# Mutating an antibody Fv against an EF-hand domain-containing protein

The target was an EF-hand domain-containing protein from Malpighiales.

Target sequence: MRQISTKGASKRLDEAQLRKIFIQFDANGDHVLSKEEIKKAFEHLGAVIPGYRANRGISHADANGDGQVNLTDELDDLVKYAVRVGYSVK

Starting Fv, numbered sequentially along each chain: VH: EVQLLESGGGLEQPGGSLRLSCVVSGFTVSSYSMNWVRQAPGKGLEWVAIIFSIIGNTYHADSVKGRFTISRDDSKNTLFLQMNNLRAEDTAVYYCTTDELDLGFITFEFWGQGTLVTVSS VL: DIVMTQSPLSLPVSPGEPASISCRSTQSSKKKSSLVVDWYLQKPGQSPQLLIYLGSNRASGVPDRFSGSGSGTYFTLKISRVEAEDFGVYYCVQTLHIPFTFGQGTKLEIK

The predicted pose of the binder on its target:
């Protein structure tokens, strides 16, 4: 696996890559990620306990707590959470 | 050696249909995200549709949503664009593209040569 | 939708001169992530080819006279010394938000 690494740019690149991964789990194309879809995304990223990561990600991204993250204005917070806890595209 | 070869373009009347094909070699069509991008004569590039690799979900540009459908057939290693209810503004060269084979940083890494669709009365 | 606006739309240059092309996006809110852009060159009669991805990374085989920079809503592609093979139409694109959107193109032409 080839890695792109510059200290200042690495975080933006990780966010860009992770965003592209999460979009791929919107199974019906309705621009909303369900809890189950977010769980599958974290499983793809190698989470040991994907359900826990999905719950934590939703709590950071979904203010009303309905278990969903829309792709237009909530996904950014989910991606920032994923970067903060150490996920990247392998 | 990745190769993408589009076909199925031609002349059609408004309201008609065409199906574009993109035969893929050098990798399995379902392993990577695939796009259609079009270019009207003398104009710029416009993204049309994507099918993602991981679960095969699709998105279409609003200008074609409900009329065009991206799909793939793994047995033929082929990407398709079904184009229904054609309009004059759909006249363009249609390119198939694939994302980066390795890291996923690049959305339009490999491009076919394109196939021309002309819609006129 | 994020609109990408390129400037200039036409850029006449002589071989050996520098060139600079800009790309500006509509950044709609604080909740949207900062964009990065990719840059493509379409030579006459050819399909587009990738030059720069994720803002500043050169694609394989792209000479180091090409550089990309910028953040937020403003991005720049620079060519330090234009060569004969560099003429064509340059496009920026954002691929972080669906729909993916291209700039309208900048024609680099000899003059």
């Amino acid at each position: 696996m080839r890695q792109i690494s510059t200290k200042g740019a690495s975080k933006r690149l990780d966010e860009a890559q992770l965003r592209k991964i999460f979009i791929q789990f919107d199974a019906n194309g309705d621009h909303v990620l369900s809890k189950e879809e977010i769980k599958k995304a974290f499983e793809h990223l190698g989470a040991v306990i994907p359900g826990y990561r999905a719950n934590r990600g939703i709590s950071h991204a979904d203010a009303n707590g309905d278990g969903q993250v829309n792709l237009t204005d909530e996904l950014d917070d989910l991606v920032k959470y994923a970067v903060r806890v150490g996920y990247s595209v392998k | 050696e990745v190769q993408l070869l589009e076909s199925g373009g031609g002349l059609e009347q408004p309201g008609g249909s065409l199906r574009l094909s993109c035969v893929v070699s050098g990798f399995t069509v379902s392993s990577y995200s695939m796009n259609w991008v079009r270019q009207a004569p003398g104009k710029g590039l416009e993204w049309v549709a994507i099918i993602f690799s991981i679960i095969g979900n699709t998105y279409h540009a609003d200008s074609v949503k409900g009329r065009f459908t991206i799909s793939r057939d793994d047995s033929k290693n082929t990407l398709f664009l079904q184009m229904n209810n054609l309009r004059a503004e759909d006249t363009a060269v249609y390119y198939c593209t694939t994302d980066e084979l390795d890291l996923g940083f690049i959305t339009f890494e490999f491009w076919g040569q394109g196939t021309l669709v002309t819609v006129s009365s | 939708d994020i609109v990408m606006t390129q400037s200039p739309l036409s850029l006449p240059v002589s071989p050996g001169e520098p060139a600079s092309i800009s790309c500006r996006s509509t950044q709609s809110s604080k909740k949207k992530s900062s964009l990065v852009v990719d840059w493509y060159l379409q030579k006459p009669g050819q399909s587009p080819q990738l030059l720069i991805y994720l803002g500043s990374n050169r694609a394989s085989g792209v000479p180091d006279r090409f550089s990309g920079s910028g953040s937020g809503t403003y991005f720049t592609l620079k060519i330090s010394r234009v060569e004969a093979e560099d003429f064509g139409v340059y496009y920026c694109v954002q691929t972080l938000h669906i729909p993916f959107t291209f700039g309208q193109g900048t024609k680099l032409e000899i003059k």

All structures and binding changes here were predicted by computation rather than measured.

## Design 1: VL Leu35Asp

VL Leu35Asp was computed to be unfavorable relative to the starting design. It replaced a hydrophobic CDR-L1 side chain with a charged one. Neither version had a reliable pose, so no contact could explain the decline, and Leu35 stayed.

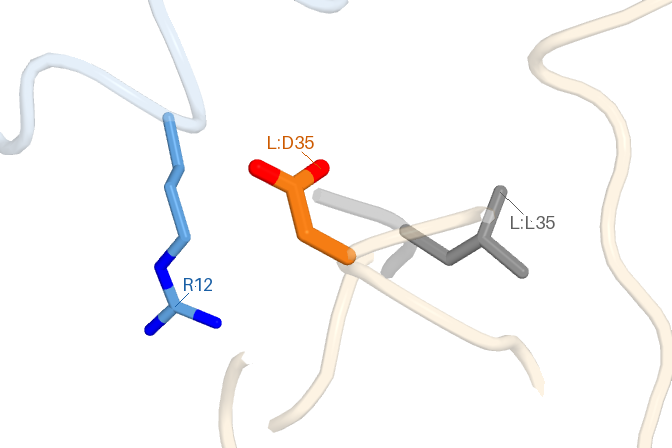
VL Leu35Asp near target Arg12, with the old side chain in gray, the new one in orange and the target in blue. These views use one predicted model apiece and draw its polar contacts as dashes; the text goes by what most predictions agree on, which may be fewer bonds.

## Design 2: VH Ser53Ala

With VH Ser53Ala, predicted binding was reduced. Alanine removed a hydroxyl from CDR-H2, and with it a possible hydrogen bond, but both poses were too uncertain to show one. Serine was retained.

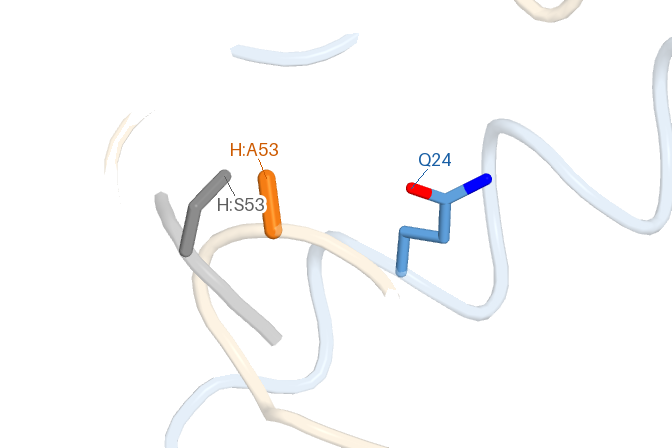
VH Ser53Ala beside target Gln24.

## Design 3: VH Leu103Phe

VH Leu103Phe left predicted binding about unchanged and was not adopted. CDR-H3 gained a larger, aromatic side chain, yet the Fv still had no well-defined place on the target.

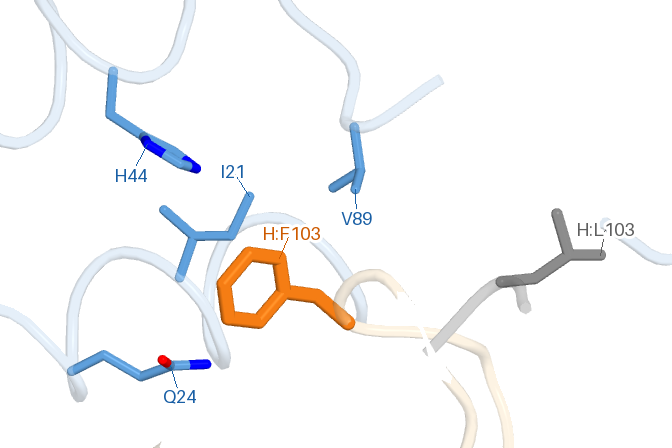
VH Leu103Phe with target Ile21, Gln24, His44 and Val89, the old binder laid onto the new pose.

## Design 4: VL Val36Thr

VL Val36Thr outperformed the starting design in silico and became the best design so far. A credible pose emerged, with this CDR-L1 threonine just grazing target Arg12. Threonine keeps valine's branched shape but swaps a methyl for a hydroxyl, which may suit a charged neighbor better. So faint a contact could hardly explain the whole change.

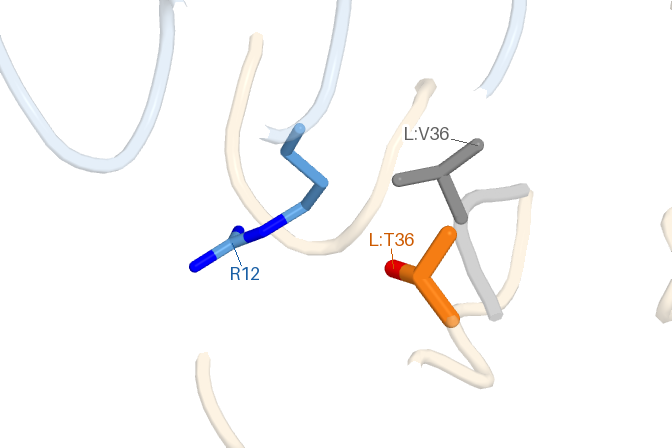
VL Val36Thr next to target Arg12.

## Design 5: VH Ile54Leu + Gly104Ile

The predicted effect of VH Ile54Leu + Gly104Ile was negative. In the best design so far, Ile54 of CDR-H2 lay against target Gln24, Phe25 and His44, and its backbone hydrogen-bonded to Gln24. Gly104 of CDR-H3 brushed target Gln17 and Lys20.

The mutant had no reliable pose and was dropped. Moving the branch point at 54 may have spoiled the fit, or added bulk at 104 may have crowded the target helix; the pair could not separate these possibilities.

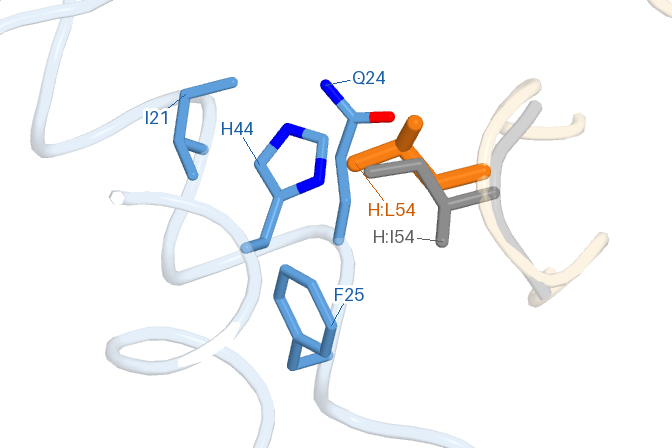
VH Ile54Leu among target Ile21, Gln24, Phe25 and His44.

## Design 6: VH Thr58Ala + Tyr59Thr

VH Thr58Ala + Tyr59Thr was predicted to be severely damaging and was discarded. In CDR-H2, Thr58 had only skimmed target Gly29, whereas Tyr59 had covered target Ile23, Asp26, Gly29 and His31 and hydrogen-bonded to Asp26. The pose became uncertain after mutation. Loss of the long aromatic side chain seemed the likelier cause, although both positions changed together.

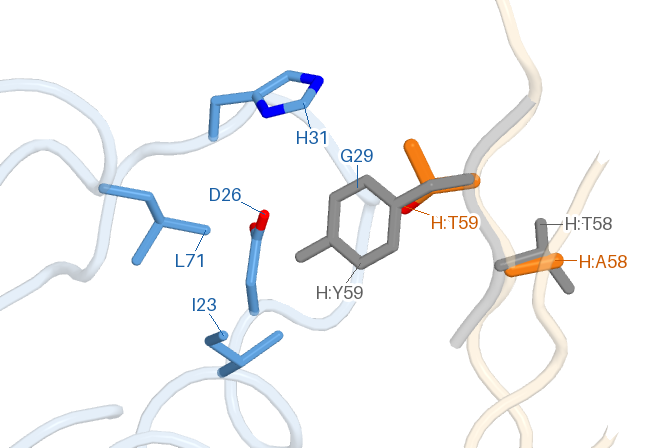
VH Thr58Ala + Tyr59Thr with target Ile23, Asp26, Gly29, His31 and Leu71, the variant laid onto the earlier design's pose.

## Design 7: VH Ile54Asp + Ile55Gly

VH Ile54Asp + Ile55Gly underperformed by a wide margin in silico. Both CDR-H2 isoleucines had rested on target Gln24 and Phe25, with Ile54 also reaching His44 and Ile55 reaching Ala27. Trading them for a charge and a residue without a side chain probably removed a hydrophobic patch suited to Phe25. No dependable pose remained, and both isoleucines stayed.

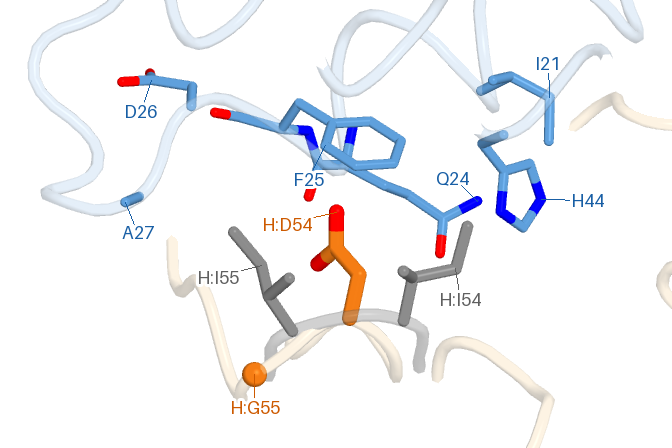
VH Ile54Asp + Ile55Gly with target Ile21, Gln24, Phe25, Asp26, Ala27 and His44, the variant laid onto the earlier design's pose.

## Design 8: VH Asp102Glu

VH Asp102Glu was computed to be favorable and joined VL Thr36 in the best design so far. It lengthened an acidic CDR-H3 side chain by one methylene. Neither residue touched the target consistently, so the contacts did not explain the gain.

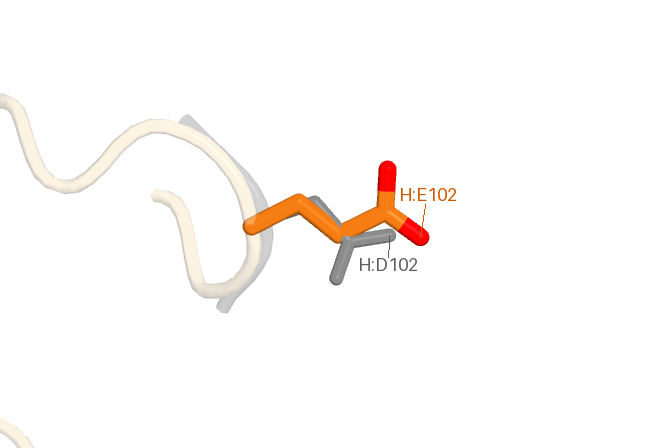
VH Asp102Glu, with no target residue close enough to be drawn.

## Design 9: VH Ser33Gly + VL Ile98Pro

Predicted binding was greatly improved by VH Ser33Gly + VL Ile98Pro, and both were carried forward. VH position 33, in CDR-H1, only grazed target Lys20 before and after. In CDR-L3, VL Ile98 had leaned on target His31; Pro98 instead lay against target Ile23 and hydrogen-bonded to His31 through its backbone.

Elsewhere, VH Asn57 gained contact with target Ala27, VL His97 reached target Leu71, and VL Ser34 hydrogen-bonded to target Asp76. VL Leu96 lost a backbone hydrogen bond to target Arg19. Proline restricts backbone motion and may have held CDR-L3 in a useful shape, but neither mutation was tested alone.

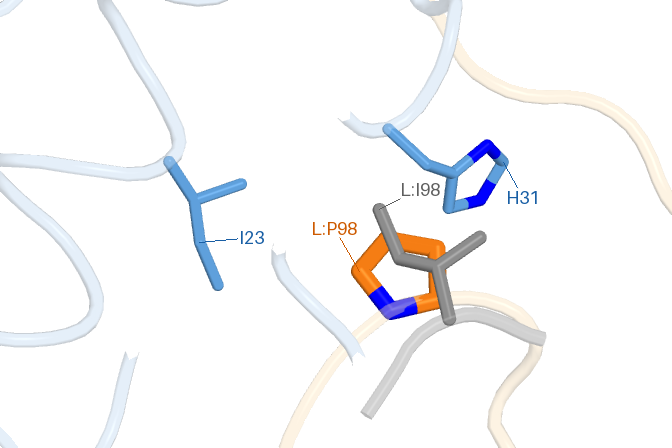
VL Ile98Pro beside target Ile23 and His31.

## Design 10: VH Phe105Gly

VH Phe105Gly was computed to be highly unfavorable, so phenylalanine stayed. Its ring in CDR-H3 had covered target Leu13 and Ala16, a nonpolar patch on a helix. Glycine offered a backbone hydrogen bond to target Lys20 instead.

VH Asp99 and Leu101 gained contacts with target Lys20 and Gln17, respectively. However, VH Leu103 left target Leu13, and VH Tyr59 lost its links to target Leu71 and the Ile23 backbone. The new contacts apparently could not replace the hydrophobic packing.

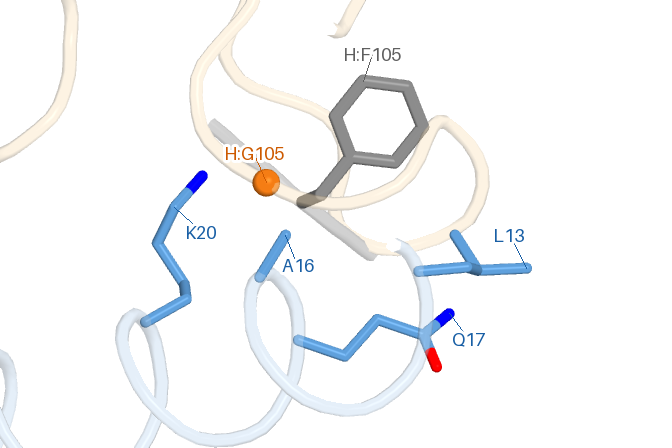
VH Phe105Gly with target Leu13, Ala16, Gln17 and Lys20.

## Design 11: VL Leu54Asn

For VL Leu54Asn, the predicted effect was negative, and the mutation was set aside. Leu54 of CDR-L2 had shared the target's Leu13 and Ala16 patch and made a backbone hydrogen bond to target Arg12. Asparagine hydrogen-bonded to target Asp14 instead, and the pose shifted.

VH Leu103 and Phe105 both lost target Leu13, with Phe105 moving onto Asp14 and Gln17. A polar side chain seemed a poor substitute in this hydrophobic cluster.

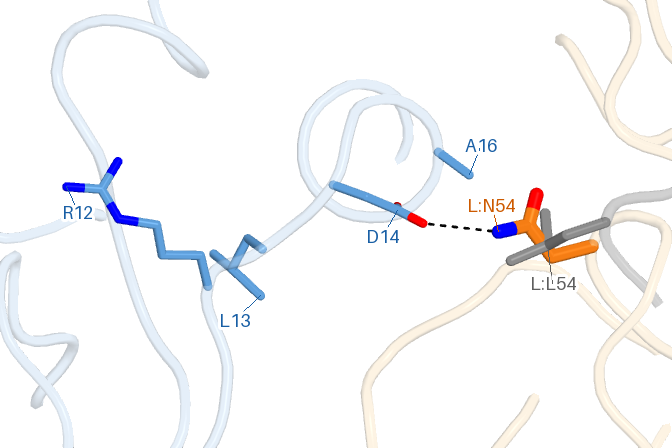
VL Leu54Asn with target Arg12, Leu13, Asp14 and Ala16.

## Design 12: VL Tyr53Ile

VL Tyr53Ile underperformed the best design so far in silico and was not kept. This framework tyrosine had no steady target contact, and isoleucine only brushed target Ile4. VL Gly70 lost its backbone hydrogen bond to target Arg12, suggesting that the tyrosine supported the interface indirectly.

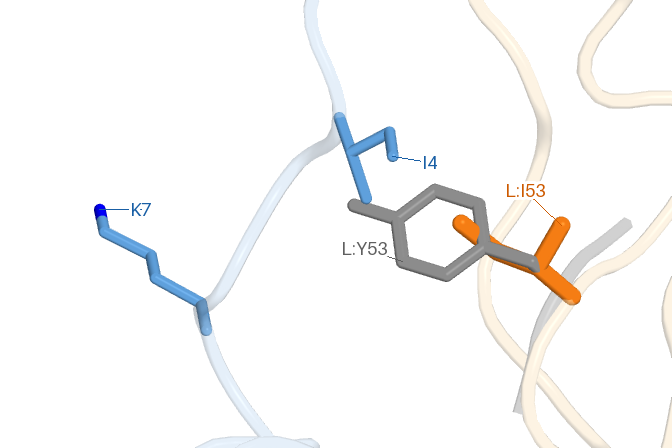
VL Tyr53Ile near target Ile4 and Lys7.

## Design 13: VL Gly55Glu

VL Gly55Glu was predicted to be tolerated, with no clear gain, and glycine remained. In CDR-L2, a faint contact with target Arg12 became a salt bridge. Meanwhile, VH Tyr59 lost its links to target Leu71 and the Ile23 backbone, and VL Ser34 its hydrogen bond to target Asp76. These losses may have offset the new charge pair.

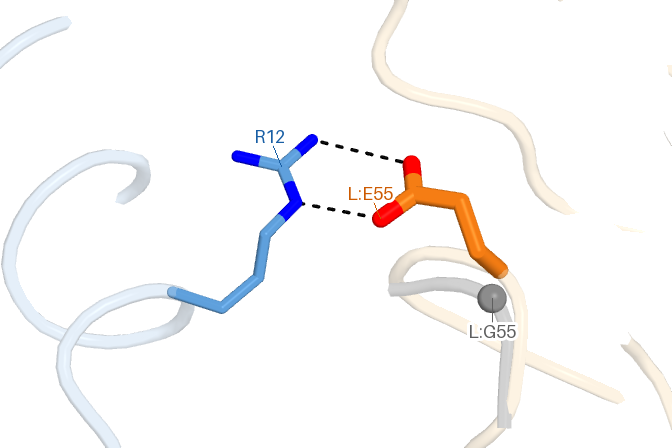
VL Gly55Glu beside target Arg12.

## Design 14: VH Tyr59Leu

Predicted binding was sharply reduced by VH Tyr59Leu, which was rejected. Tyrosine had spanned target Ile23, Asp26, Gly29, His31 and Leu71, hydrogen-bonding to Asp26 and the Ile23 backbone. Leucine kept only the Gly29 contact.

VH Asn57 and VL His97 found new hydrogen bonds to the target backbone, but His97 left target Leu71 and VL Pro98 lost its bond to target His31. This single mutation suggested that hydrophobicity alone was insufficient here: the site seemed to need tyrosine's broad ring and polar tip.

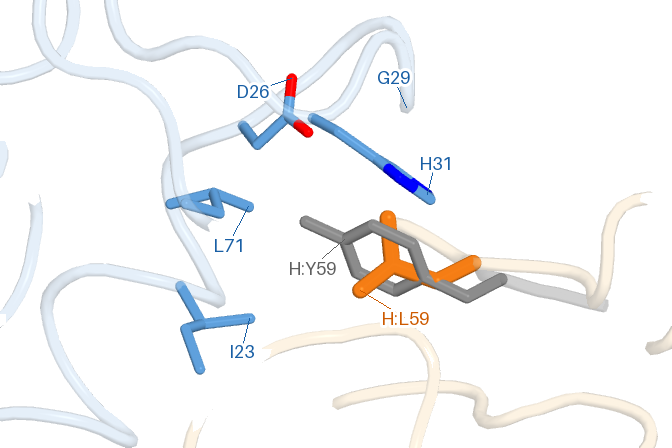
VH Tyr59Leu among target Ile23, Asp26, Gly29, His31 and Leu71.

## Design 15: VL His97Glu

With VL His97Glu, predicted binding was essentially unchanged, and histidine was kept. The CDR-L3 ring had rested on target Leu71 and Thr72, which glutamate only skimmed. VL Pro98 lost contact with target Ile23, while VL Ser33 gained a hydrogen bond to target Lys80. Close packing at 97 therefore appeared dispensable, or at least replaceable.

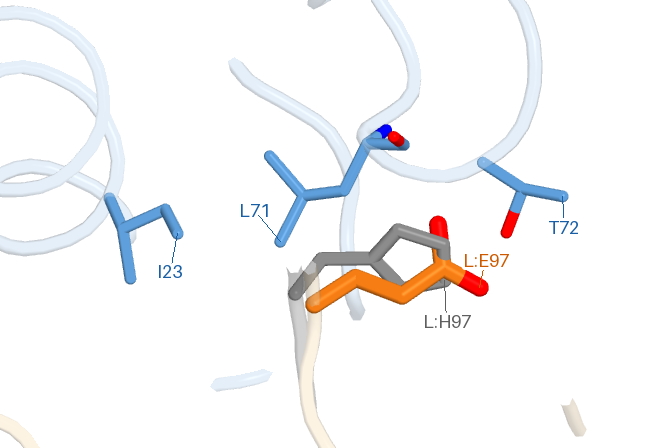
VL His97Glu with target Ile23, Leu71 and Thr72.

## Design 16: VH Ile55Lys + Tyr59Thr

VH Ile55Lys + Tyr59Thr was predicted to be very damaging and was not adopted. Lys55 retained contact with target Phe25 but lost isoleucine's contacts with Gln24 and Ala27. Thr59 merely grazed target His31, giving up the tyrosine's network. Nearby, VH Phe52 left target Lys20, and VH Asn57 lost links to target Ile23 and Asp26. Removing tyrosine plausibly explained much of the decline, as in Design 14, but lysine's share remained unknown.

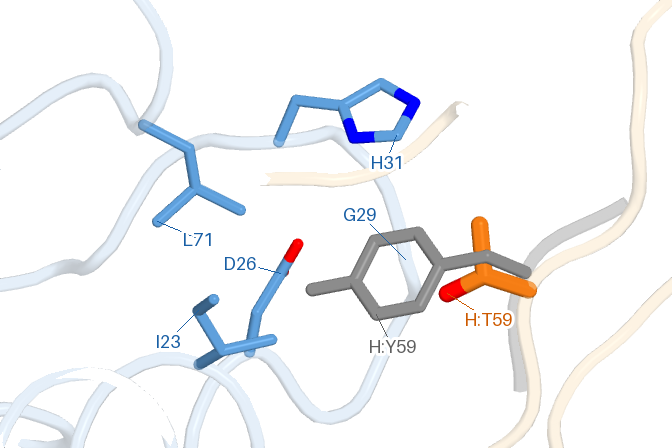
VH Tyr59Thr with target Ile23, Asp26, Gly29, His31 and Leu71.

## The resulting Fv

The best design overall was Design 9, carrying VH Ser33Gly + Asp102Glu and VL Val36Thr + Ile98Pro. It far outperformed the starting design in silico, and its interface was predicted with confidence.

Final sequence: VH: EVQLLESGGGLEQPGGSLRLSCVVSGFTVSSYGMNWVRQAPGKGLEWVAIIFSIIGNTYHADSVKGRFTISRDDSKNTLFLQMNNLRAEDTAVYYCTTDELELGFITFEFWGQGTLVTVSS VL: DIVMTQSPLSLPVSPGEPASISCRSTQSSKKKSSLTVDWYLQKPGQSPQLLIYLGSNRASGVPDRFSGSGSGTYFTLKISRVEAEDFGVYYCVQTLHPPFTFGQGTKLEIK

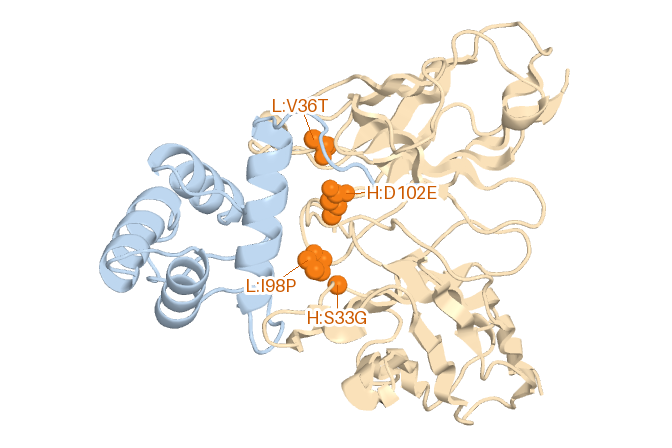
The whole final complex, with the target in pale blue, the binder in pale orange and side chains differing from the start as orange spheres.

## What the predictions favored against this target

The predictions favored two main areas of packing. Around target Ile23 to His31, CDR-H2 supplied tyrosine at VH 59, nonpolar side chains at VH 52, 54 and 55, and hydrogen bonds from VH Ser53 and Asn57. VL Pro98 adjoined them, although its benefit was seen only together with VH Gly33. At target Leu13 and Ala16, the predictions favored substantial hydrophobic residues, namely VH Phe105 and VL Leu54, with VH Leu103 alongside.

Polar partners completed the modelled interface: VH Asp99 paired with target Lys20, VL Lys31 with target Asp77, and VL Ser34 with target Asp76 and Lys80. Threonine was preferred to valine at VL 36, beside target Arg12, and glutamate to aspartate at VH 102, for reasons the contacts did not reveal.

The changes to avoid, by these predictions, were shrinking VH Tyr59 or Phe105, stripping both isoleucines from VH 54 and 55, making VL 54 polar, and swapping the framework VL Tyr53 for isoleucine. A new hydrogen bond or salt bridge brought no predicted gain when it came at the cost of established packing.